# Changing a nanobody against a Flavobacteriales cysteine dioxygenase

The starting design was a 124-residue nanobody with no settled position on its target, a cysteine dioxygenase from Flavobacteriales. Every structure and binding outcome described here was computed rather than measured.

Target sequence: MKNTAGLQSLRQVLDDLVTKKPLSFEEICDLLFTYDYNDFNKIFPLSVTEVERGTYQRIPIYSGDVVAFIMLWGIDNCSAIHDHGNYDGRIKILKGSLTEVSYRKNSNFIEYDARTFANQGDIFAEELGGIHSIINNCEEISASLHIYRTSKLDLEGCKIFDTENRRIAILSKEATSCSWDLPENCYKEIFFI

Starting nanobody: QVQLQESGGGLVQAGGSLRLSCAASGRLASDLNMGWFRQAPGKEREFVAAVTAEDGSTYYADSVKGRFTISRDNAKNTVFLQMNSLKPEDTAVYYCAGNYNSRISEDPFMYQYWGKGTQVTVSS

Structure prediction before any mutation:
């Protein structure tokens, strides 16, 4: 639903978010989720950003009382299993598809809970305390728009989980992603279970 | 993939000058807005200056206005930070940063590419 009469351009919307009175988290979600991949790609270099297999790239969209960014998920990419201890959010699939694998705590560690398959246009919530991993199952790069209820995207204190090696890491302030492949100073502690 | 490489850091006496460079390489590097952030030990990374790709507009943090000048050589995809009248409080690791957004932001979150940093030390 792009370029129809009565819908503001995404560029104007983003300008208004910066220059006018702040909107609430809910209002920002309702507003930005009306736009599709092609609208964002006119402003941000989504289609021309290189994403290696097994990795992702983050394209920042907005920063204020909430933060918004687009994740470009490489082919075969799978985020580390991680929790959301500090803020909640909403995700819209802009292109391709993603699978969310959720986990729950048990007495010793975590265990598989469910899979949720999300297709282009789907919107889902990331709740406080949720534990999950995100997988790109497509044979192409998938894109998702993320909006989080926070003024800073800060990973300090977030946990990542490795079910195969039965370990948990607590991320430091230096962490840039939920990954086991970061420099050592990105981990406050690593526990073996 | 875009890569940013800083150079020109070092030790200088208060009142002195340094010039930092940041070379951008990779596909679409010429389209990046580019700027500088700095981080002193124990402090958060803070905005210093930026220049847009589109029209070369420049922006400065209040703490460096009048002392620092940012400039850009589009043919070489290189950005320079001329730092004059340096003070001990300018001591920090200086990071080059880049983004494709149409607007300059002082928020580090809005920058997608970062260099590894270059140390600037201003002695009294």
């Amino acid at each position: 639903m792009k370029n129809t009469a009565g819908l503001q351009s995404l560029r104007q919307v983003l300008d208004d978010l910066v220059t006018k009175k702040p909107l609430s988290f809910e209002e920002i979600c309702d507003l930005l989720f009306t736009y599709d991949y092609n609208d964002f790609n006119k402003i941000f270099p989504l289609s021309v950003t290189e994403v290696e297999r097994g990795t992702y790239q983050r394209i920042p969209i907005y920063s204020g009382d909430v933060v918004a960014f687009i994740m470009l998920w490489g082919i075969d990419n799978c985020s580390a299993i991680h929790d959301h201890g500090n803020y909640d959010g909403r995700i819209k699939i802009l292109k391709g598809s993603l699978t969310e694998v959720s986990y729950r705590k048990n007495s010793n560690f975590i265990e598989y809970d469910a899979r949720t398959f999300a297709n282009q246009g789907d919107i889902f919530a990331e709740e406080l305390g949720g534990i999950h991993s995100i997988i790109n199952n497509c044979e192409e790069i998938s894109a998702s728009l993320h909006i989080y209820r926070t003024s800073k995207l800060d990973l300090e204190g977030c946990k990542i989980f490795d079910t195969e090696n039965r370990r948990i890491a607590i991320l430091s302030k230096e962490a840039t992603s939920c990954s086991w492949d970061l420099p050592e100073n990105c981990y406050k502690e690593i526990f073996f279970i | 993939q875009v890569q940013l490489q800083e150079s020109g850091g070092g030790l200088v006496q208060a009142g002195g000058s340094l010039r930092l460079s940041c070379a951008a390489s990779g596909r679409l590097a010429s389209d990046l807005n580019m700027g500088w952030f700095r981080q002193a030990p124990g402090k958060e990374r803070e905005f210093v200056a930026a220049v847009t790709a589109e029209d070369g507009s420049t922006y400065y943090a209040d703490s460096v206005k009048g002392r620092f000048t940012i400039s850009r050589d589009n043919a070489k995809n290189t950005v320079f930070l001329q730092m004059n009248s340096l003070k001990p409080e300018d001591t920090a690791v200086y990071y080059c940063a880049g983004n494709y957004n149409s607007r300059i932001s002082e928020d580090p979150f809005m920058y997608q590419y970062w260099g590894k940093g270059t140390q600037v030390t201003v002695s009294s």

Numbering runs sequentially along each chain and follows no antibody scheme. Each candidate was made by changing the baseline, the best nanobody so far, in its binding loops (CDRs).

## Tyr100 to Thr and Met110 to Val

When Tyr100 to Thr and Met110 to Val were applied, predicted binding weakened. Both changes put shorter, branched side chains into CDR3. Neither the candidate nor the baseline could be placed reliably, so no contact explained the loss.

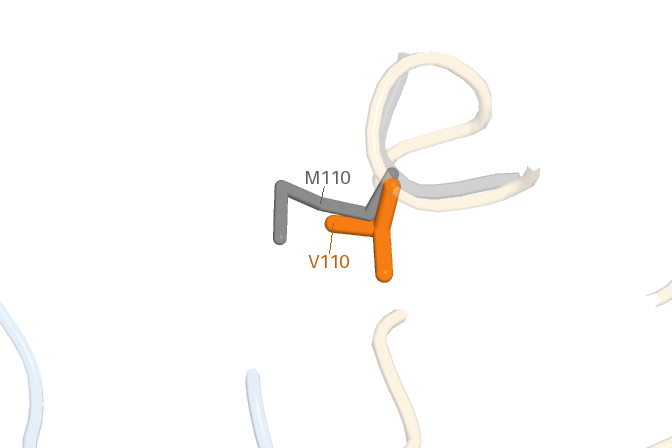
Met110 to Val, with the old binder laid onto the new pose, the old side chain gray and the new orange; target residues, blue elsewhere, are too distant to appear. Only one of the repeated predictions is pictured each time, with dashes for its possible hydrogen bonds; the text goes by what most predictions agree on, which may be fewer bonds.

## Asp107 to Ser

Incorporating Asp107 to Ser was predicted to reduce affinity. CDR3 lost a negative charge, but the nanobody's position remained uncertain, as did the cause. The change was dropped.

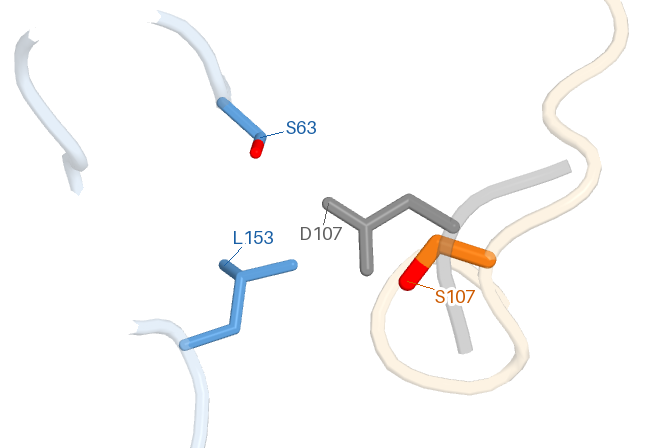
Asp107 to Ser beside target Ser63 and Leu153.

## Leu28 to Phe and Phe109 to Tyr

Leu28 to Phe with Phe109 to Tyr was flagged for a predicted loss of affinity. An aromatic ring in CDR1 and an added hydroxyl in CDR3 still gave no dependable interface to interpret. The starting design remained the baseline.

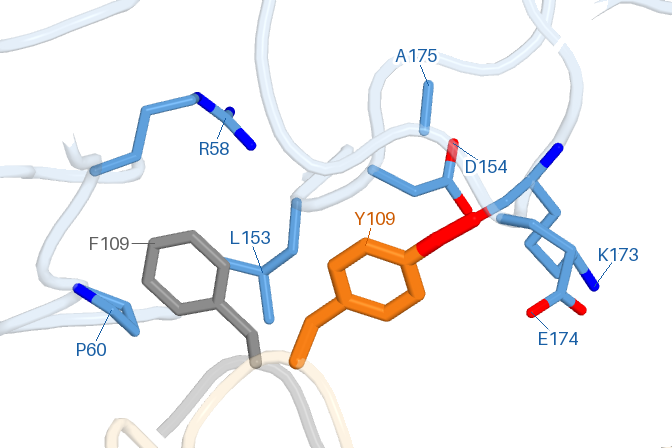
Phe109 to Tyr near target Arg58, Pro60, Leu153 and Asp154.

## Asn101 to Leu and Phe109 to Trp

With Asn101 to Leu and Phe109 to Trp, affinity was expected to increase. The nanobody now took up a defined position, with Leu101 against target Phe44 and Ile61, and Trp109 against target Leu153 and Asp154.

Leucine suits nonpolar neighbors, and tryptophan offers a broader face than phenylalanine, so the pair may have anchored CDR3 on separate patches. Their individual contributions were unknown. Both were carried forward.

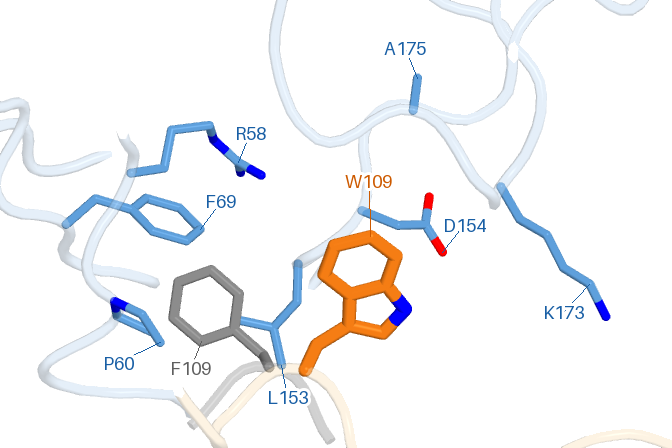
Phe109 to Trp near target Arg58, Pro60, Leu153 and Asp154.

## Tyr100 to Ser

Tyr100 to Ser gave a much worse predicted binder. The tyrosine had rested on target Pro45, and with serine the nanobody lost its defined position. Aromatic rings stack well against proline, and serine was probably too small to replace that surface. Tyr100 stayed.

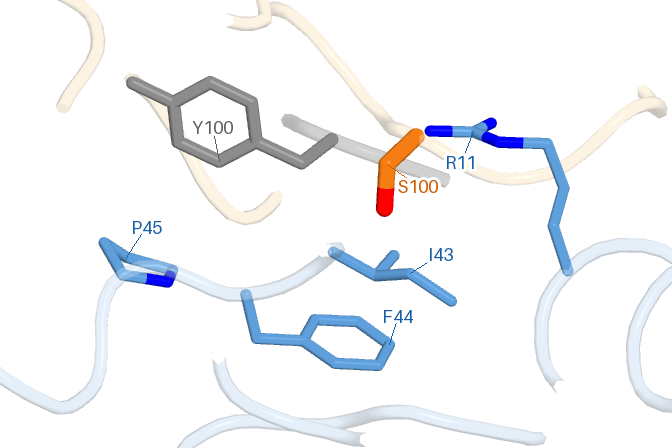
Tyr100 to Ser with target Arg11, Ile43, Phe44 and Pro45.

## Tyr100 to Gln and Trp109 to Arg

For Tyr100 to Gln with Trp109 to Arg, computed binding deteriorated sharply relative to the baseline. Tyr100 had met target Pro45, and Trp109 target Leu153 and Asp154, but the candidate had no reliable placement. Although arginine could in principle pair with that aspartate, flexible polar chains apparently made poor substitutes for the rings. Neither change was kept.

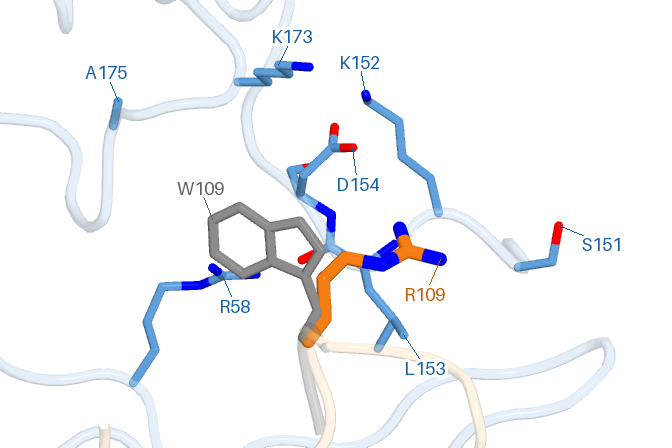
Trp109 to Arg, laid onto the baseline pose, near target Arg58, Leu153 and Asp154.

## Leu28 to Gly and Arg103 to Tyr

When Leu28 to Gly and Arg103 to Tyr were applied, modelled binding strengthened. In CDR1, Leu28 had lain against target Pro45, which glycine only grazed. In CDR3, Arg103 had formed a salt bridge with target Asp15 and touched target Val18 and Thr19; tyrosine kept only the Val18 contact.

Elsewhere, binder Gln1 gained a backbone-to-backbone hydrogen bond with target Val48 and Trp109 reached target Thr176, while Leu101 left target Phe44. A small resettling may have outweighed the lost salt bridge, though neither change could be credited alone. Both entered the baseline.

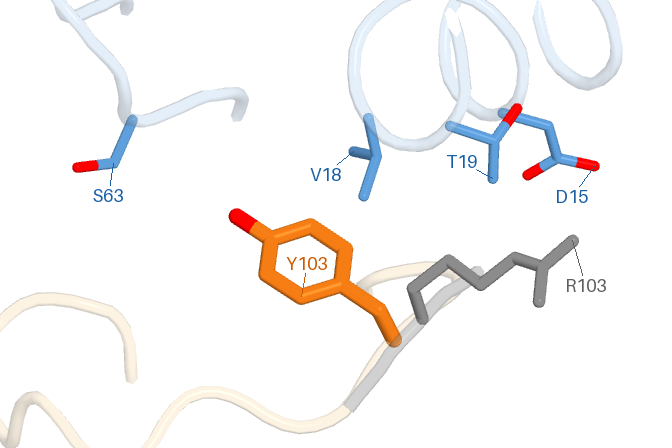
Arg103 to Tyr beside target Asp15, Val18 and Thr19.

## Asn33 to Thr

Incorporating Asn33 to Thr was predicted to boost affinity. Neither residue at this CDR1 position touched the target consistently, but binder Leu101 regained its contact with target Phe44. The benefit was probably indirect, perhaps because the branched threonine helped support the neighboring CDR3 loop. The change was kept.

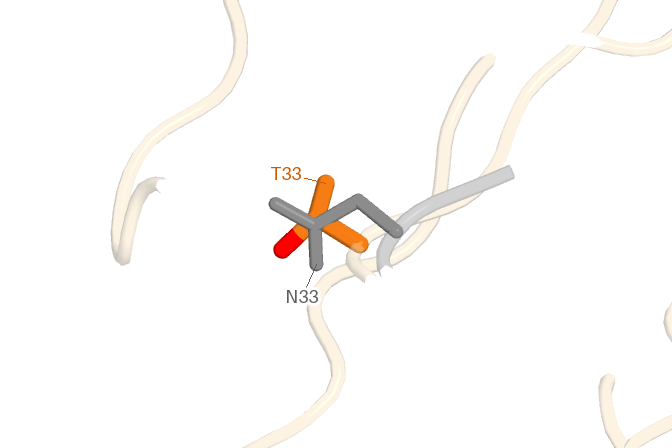
Asn33 to Thr, with no target residue near enough to be drawn.

## Ser30 to Asn and Leu101 to Gln

Ser30 to Asn with Leu101 to Gln was flagged for a predicted gain in affinity. Position 30, in CDR1, made no lasting target contact before or after. Position 101 exchanged leucine's packing against target Phe44 for hydrogen bonds to the backbone of target Pro60 and Ile61.

Even nonpolar residues have polar backbone groups, and glutamine's amide can reach farther toward them than the original asparagine's. This was a plausible source of the gain, although an effect of Asn30 could not be excluded. Both changes were carried forward.

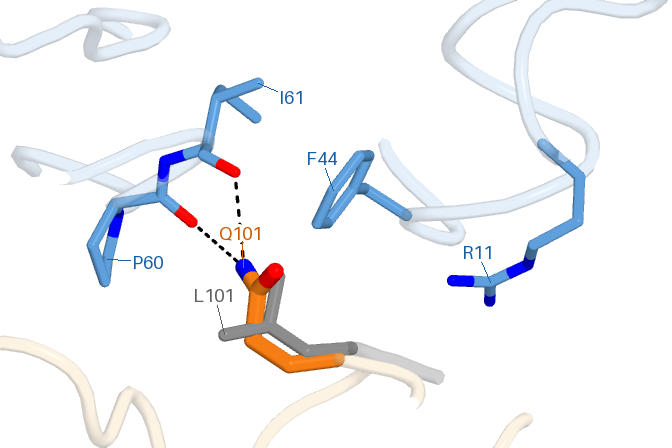
Leu101 to Gln among target Arg11, Phe44, Pro60 and Ile61.

## Asp107 to Trp

With Asp107 to Trp, affinity was expected to fall steeply. Aspartate had sat against target Leu153, whereas the tryptophan candidate found no settled position. A neighboring leucine might seem to invite a hydrophobic partner, but the ring may have been too bulky. The earlier loss with serine suggested that aspartate's charge or shape also mattered. Asp107 stayed.

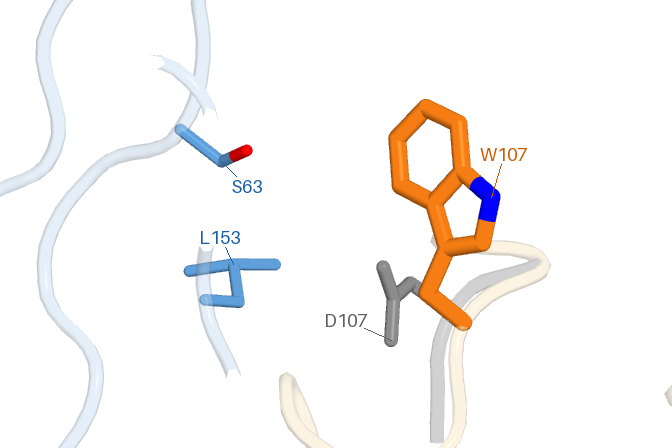
Asp107 to Trp, laid onto the baseline pose, beside target Ser63 and Leu153.

## Asp107 to Tyr and Met110 to Tyr

Asp107 to Tyr with Met110 to Tyr gave a far worse predicted binder. Both original residues had touched target Leu153, and Met110 had also fitted against target Pro60, Tyr62 and Ser63. The candidate could not be placed with confidence, possibly because rigid rings crowded this patch, and it was discarded.

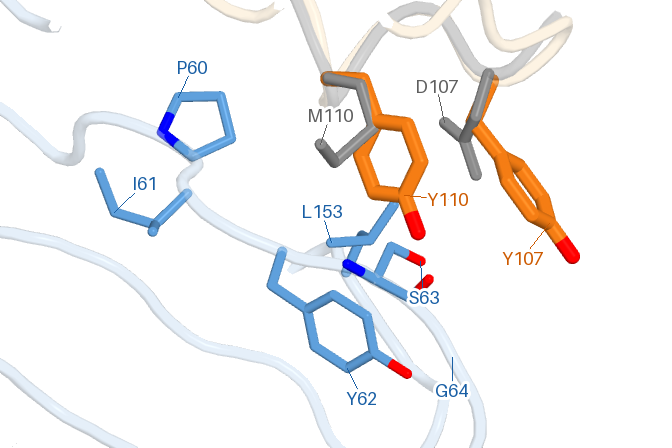
Met110 to Tyr and Asp107 to Tyr, laid onto the baseline pose, near target Pro60, Tyr62, Ser63 and Leu153.

## Tyr103 to Ile and Asp107 to Leu

For Tyr103 to Ile with Asp107 to Leu, computed binding deteriorated relative to the baseline. The nanobody sat differently: position 103 moved from target Val18 to target Ala118 and Asp122, and position 107 from target Leu153 to target Ala114. The more hydrophobic loop may have favored another surface, at the expense of the earlier fit. The baseline stood.

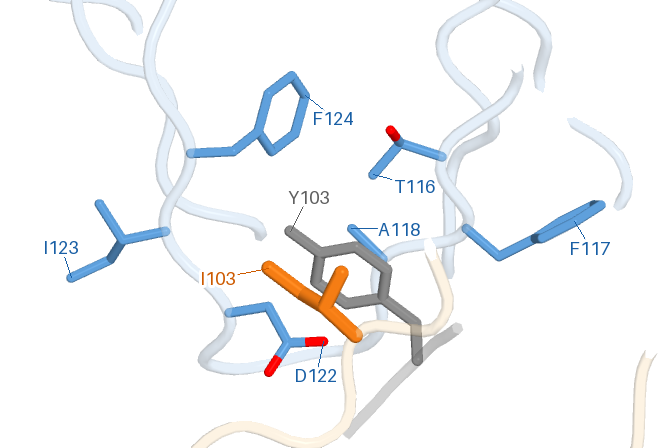
Tyr103 to Ile, with the old binder laid onto the new pose, near target Phe117, Ala118 and Asp122.

## Met110 to Ser

When Met110 to Ser was applied, predicted binding weakened greatly. Methionine had spanned target Pro60, Tyr62, Ser63 and Leu153; serine lost Tyr62 and only brushed the others. Made alone, this change suggested that a long nonpolar chain was needed to fill the space between these target segments. Met110 was retained.

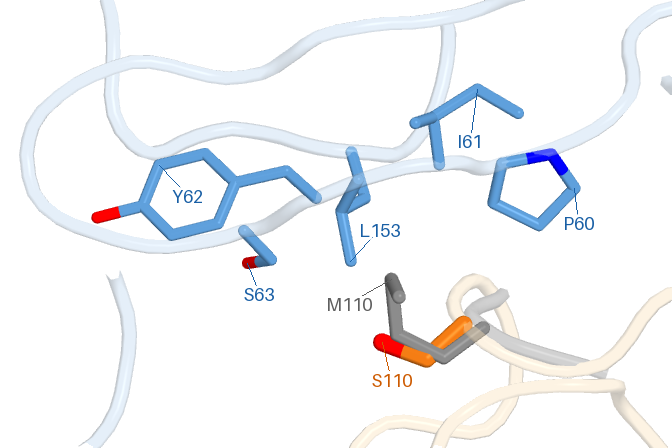
Met110 to Ser among target Pro60, Tyr62, Ser63 and Leu153.

## Ser102 to Asn and Tyr103 to Leu

Incorporating Ser102 to Asn and Tyr103 to Leu was predicted to reduce affinity severely. The original residues had faced a target helix, where Ser102 touched Arg11 and hydrogen-bonded to Asp15, and Tyr103 covered Val18. The candidate had no dependable position and was dropped. Asparagine may have spoiled the short hydroxyl's bonding geometry, or leucine may have replaced the ring poorly.

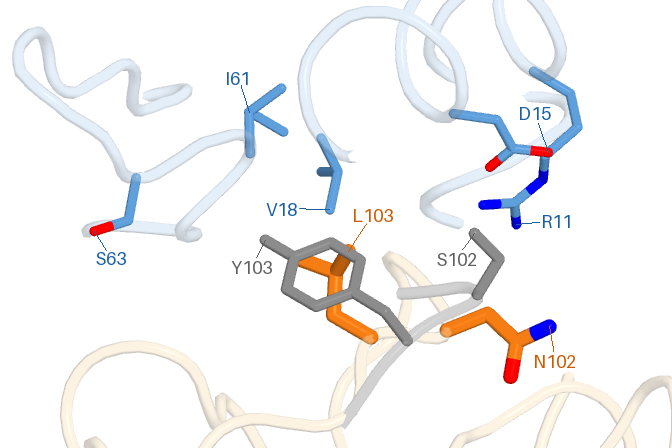
Tyr103 to Leu and Ser102 to Asn, laid onto the baseline pose, near target Arg11, Asp15 and Val18.

## Tyr103 to Asn and Trp109 to Val

Tyr103 to Asn with Trp109 to Val was flagged for a large predicted loss of affinity. Tyr103 had lain on target Val18, and Trp109 across target Leu153, Asp154 and Thr176. With the smaller residues the placement became uncertain, probably because too much packing surface had gone. Both rings were retained.

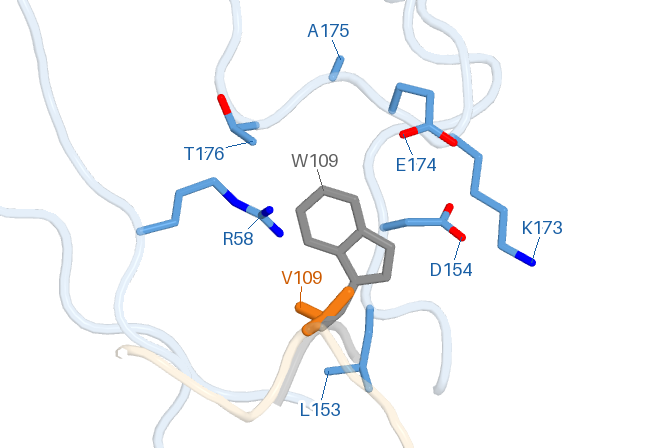
Trp109 to Val near target Leu153, Asp154 and Thr176.

## Tyr103 to Phe and Tyr111 to Asn

With Tyr103 to Phe and Tyr111 to Asn, affinity was expected to decrease greatly. Yet Phe103 still met target Val18, and Asn111, like the tyrosine before it, only skimmed target Pro60. The contacts did not explain the result. The hydroxyl at 103 or the ring at 111 may have helped shape CDR3, and neither change was adopted.

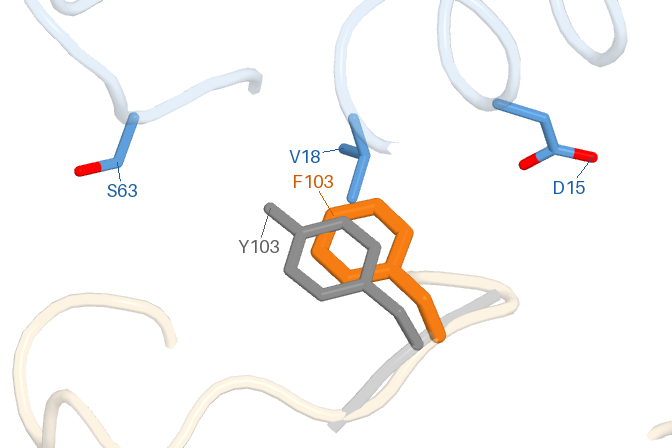
Tyr103 to Phe beside target Asp15, Val18 and Ser63.

## Tyr100 to Thr and Asp107 to Glu

Tyr100 to Thr with Asp107 to Glu made a much poorer predicted binder. In this baseline, Tyr100 lay against target Ile43, Phe44 and Pro45 and made a backbone hydrogen bond to target Arg11, while Asp107 touched target Leu153. The candidate lacked a defined position and was set aside. Losing the ring was a likely cause, given the result with Ser100, but glutamate's extra length could also have contributed.

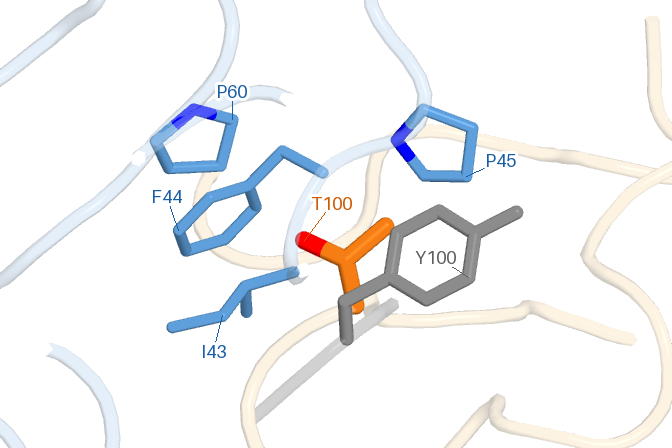
Tyr100 to Thr, laid onto the baseline pose, near target Ile43, Phe44 and Pro45.

## Arg27 to Val and Met110 to Phe

For Arg27 to Val with Met110 to Phe, computed binding fell far below the baseline. Arg27, in CDR1, had leaned on target Val48, and Met110 on target Pro60, Tyr62, Ser63 and Leu153. No reliable placement remained. Valine may have lacked arginine's reach, or phenylalanine may have lacked methionine's flexibility. Neither change was kept.

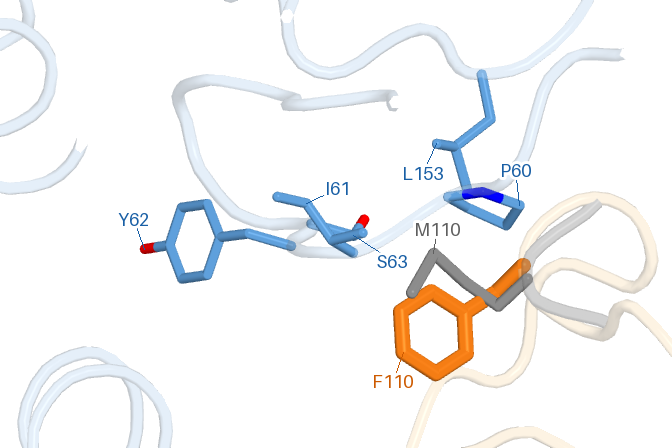
Met110 to Phe among target Pro60, Tyr62, Ser63 and Leu153.

## The final design

The best design combined Leu28 to Gly, Ser30 to Asn, Asn33 to Thr, Asn101 to Gln (by way of Leu), Arg103 to Tyr and Phe109 to Trp. It was predicted to bind far better than the start, through a confidently modelled interface.

Final nanobody: QVQLQESGGGLVQAGGSLRLSCAASGRGANDLTMGWFRQAPGKEREFVAAVTAEDGSTYYADSVKGRFTISRDNAKNTVFLQMNSLKPEDTAVYYCAGNYQSYISEDPWMYQYWGKGTQVTVSS

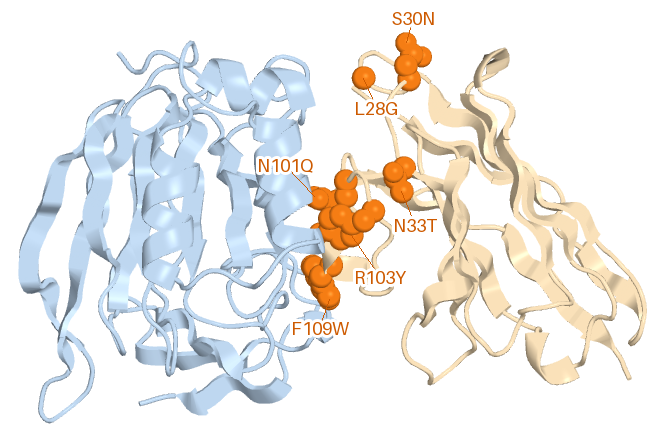
The final complex, with the target pale blue, the binder pale orange and side chains that differ from the start as orange spheres.

## What this target wants from a binder

The predictions favored an interface carried by CDR3, with aromatic rings on separate patches: Tyr100 on target Ile43, Phe44 and Pro45; Tyr103 on target Val18; and Trp109 on target Leu153, Asp154 and Thr176. A flexible, nonpolar Met110 bridged the target's Pro60 strand and Leu153. Single changes gave the clearest support for Tyr100 and Met110.

They also favored polar residues of suitable length: Gln101 to reach the backbone of target Pro60 and Ile61, Ser102 to bond with target Asp15, and a compact Asp107 beside target Leu153. In CDR1, Thr33 helped without steady contact, and Gly28 and Asn30 arrived in favorable pairs.

Around this core, binder Gln1 met target Glu50, Arg27 met target Val48, Gln112 met target Ile59, and framework Glu44 formed a salt bridge with target Lys173. Binder Glu54 lay near the like charge of target Asp15, a possible liability that went untested.

The predictions argued against shrinking binder positions 100 or 110 and against replacing Asp107. They also disfavored rings at 110, nonaromatic residues at 109, and replacements for Ser102, Tyr103 or Tyr111, although that evidence came only from paired changes.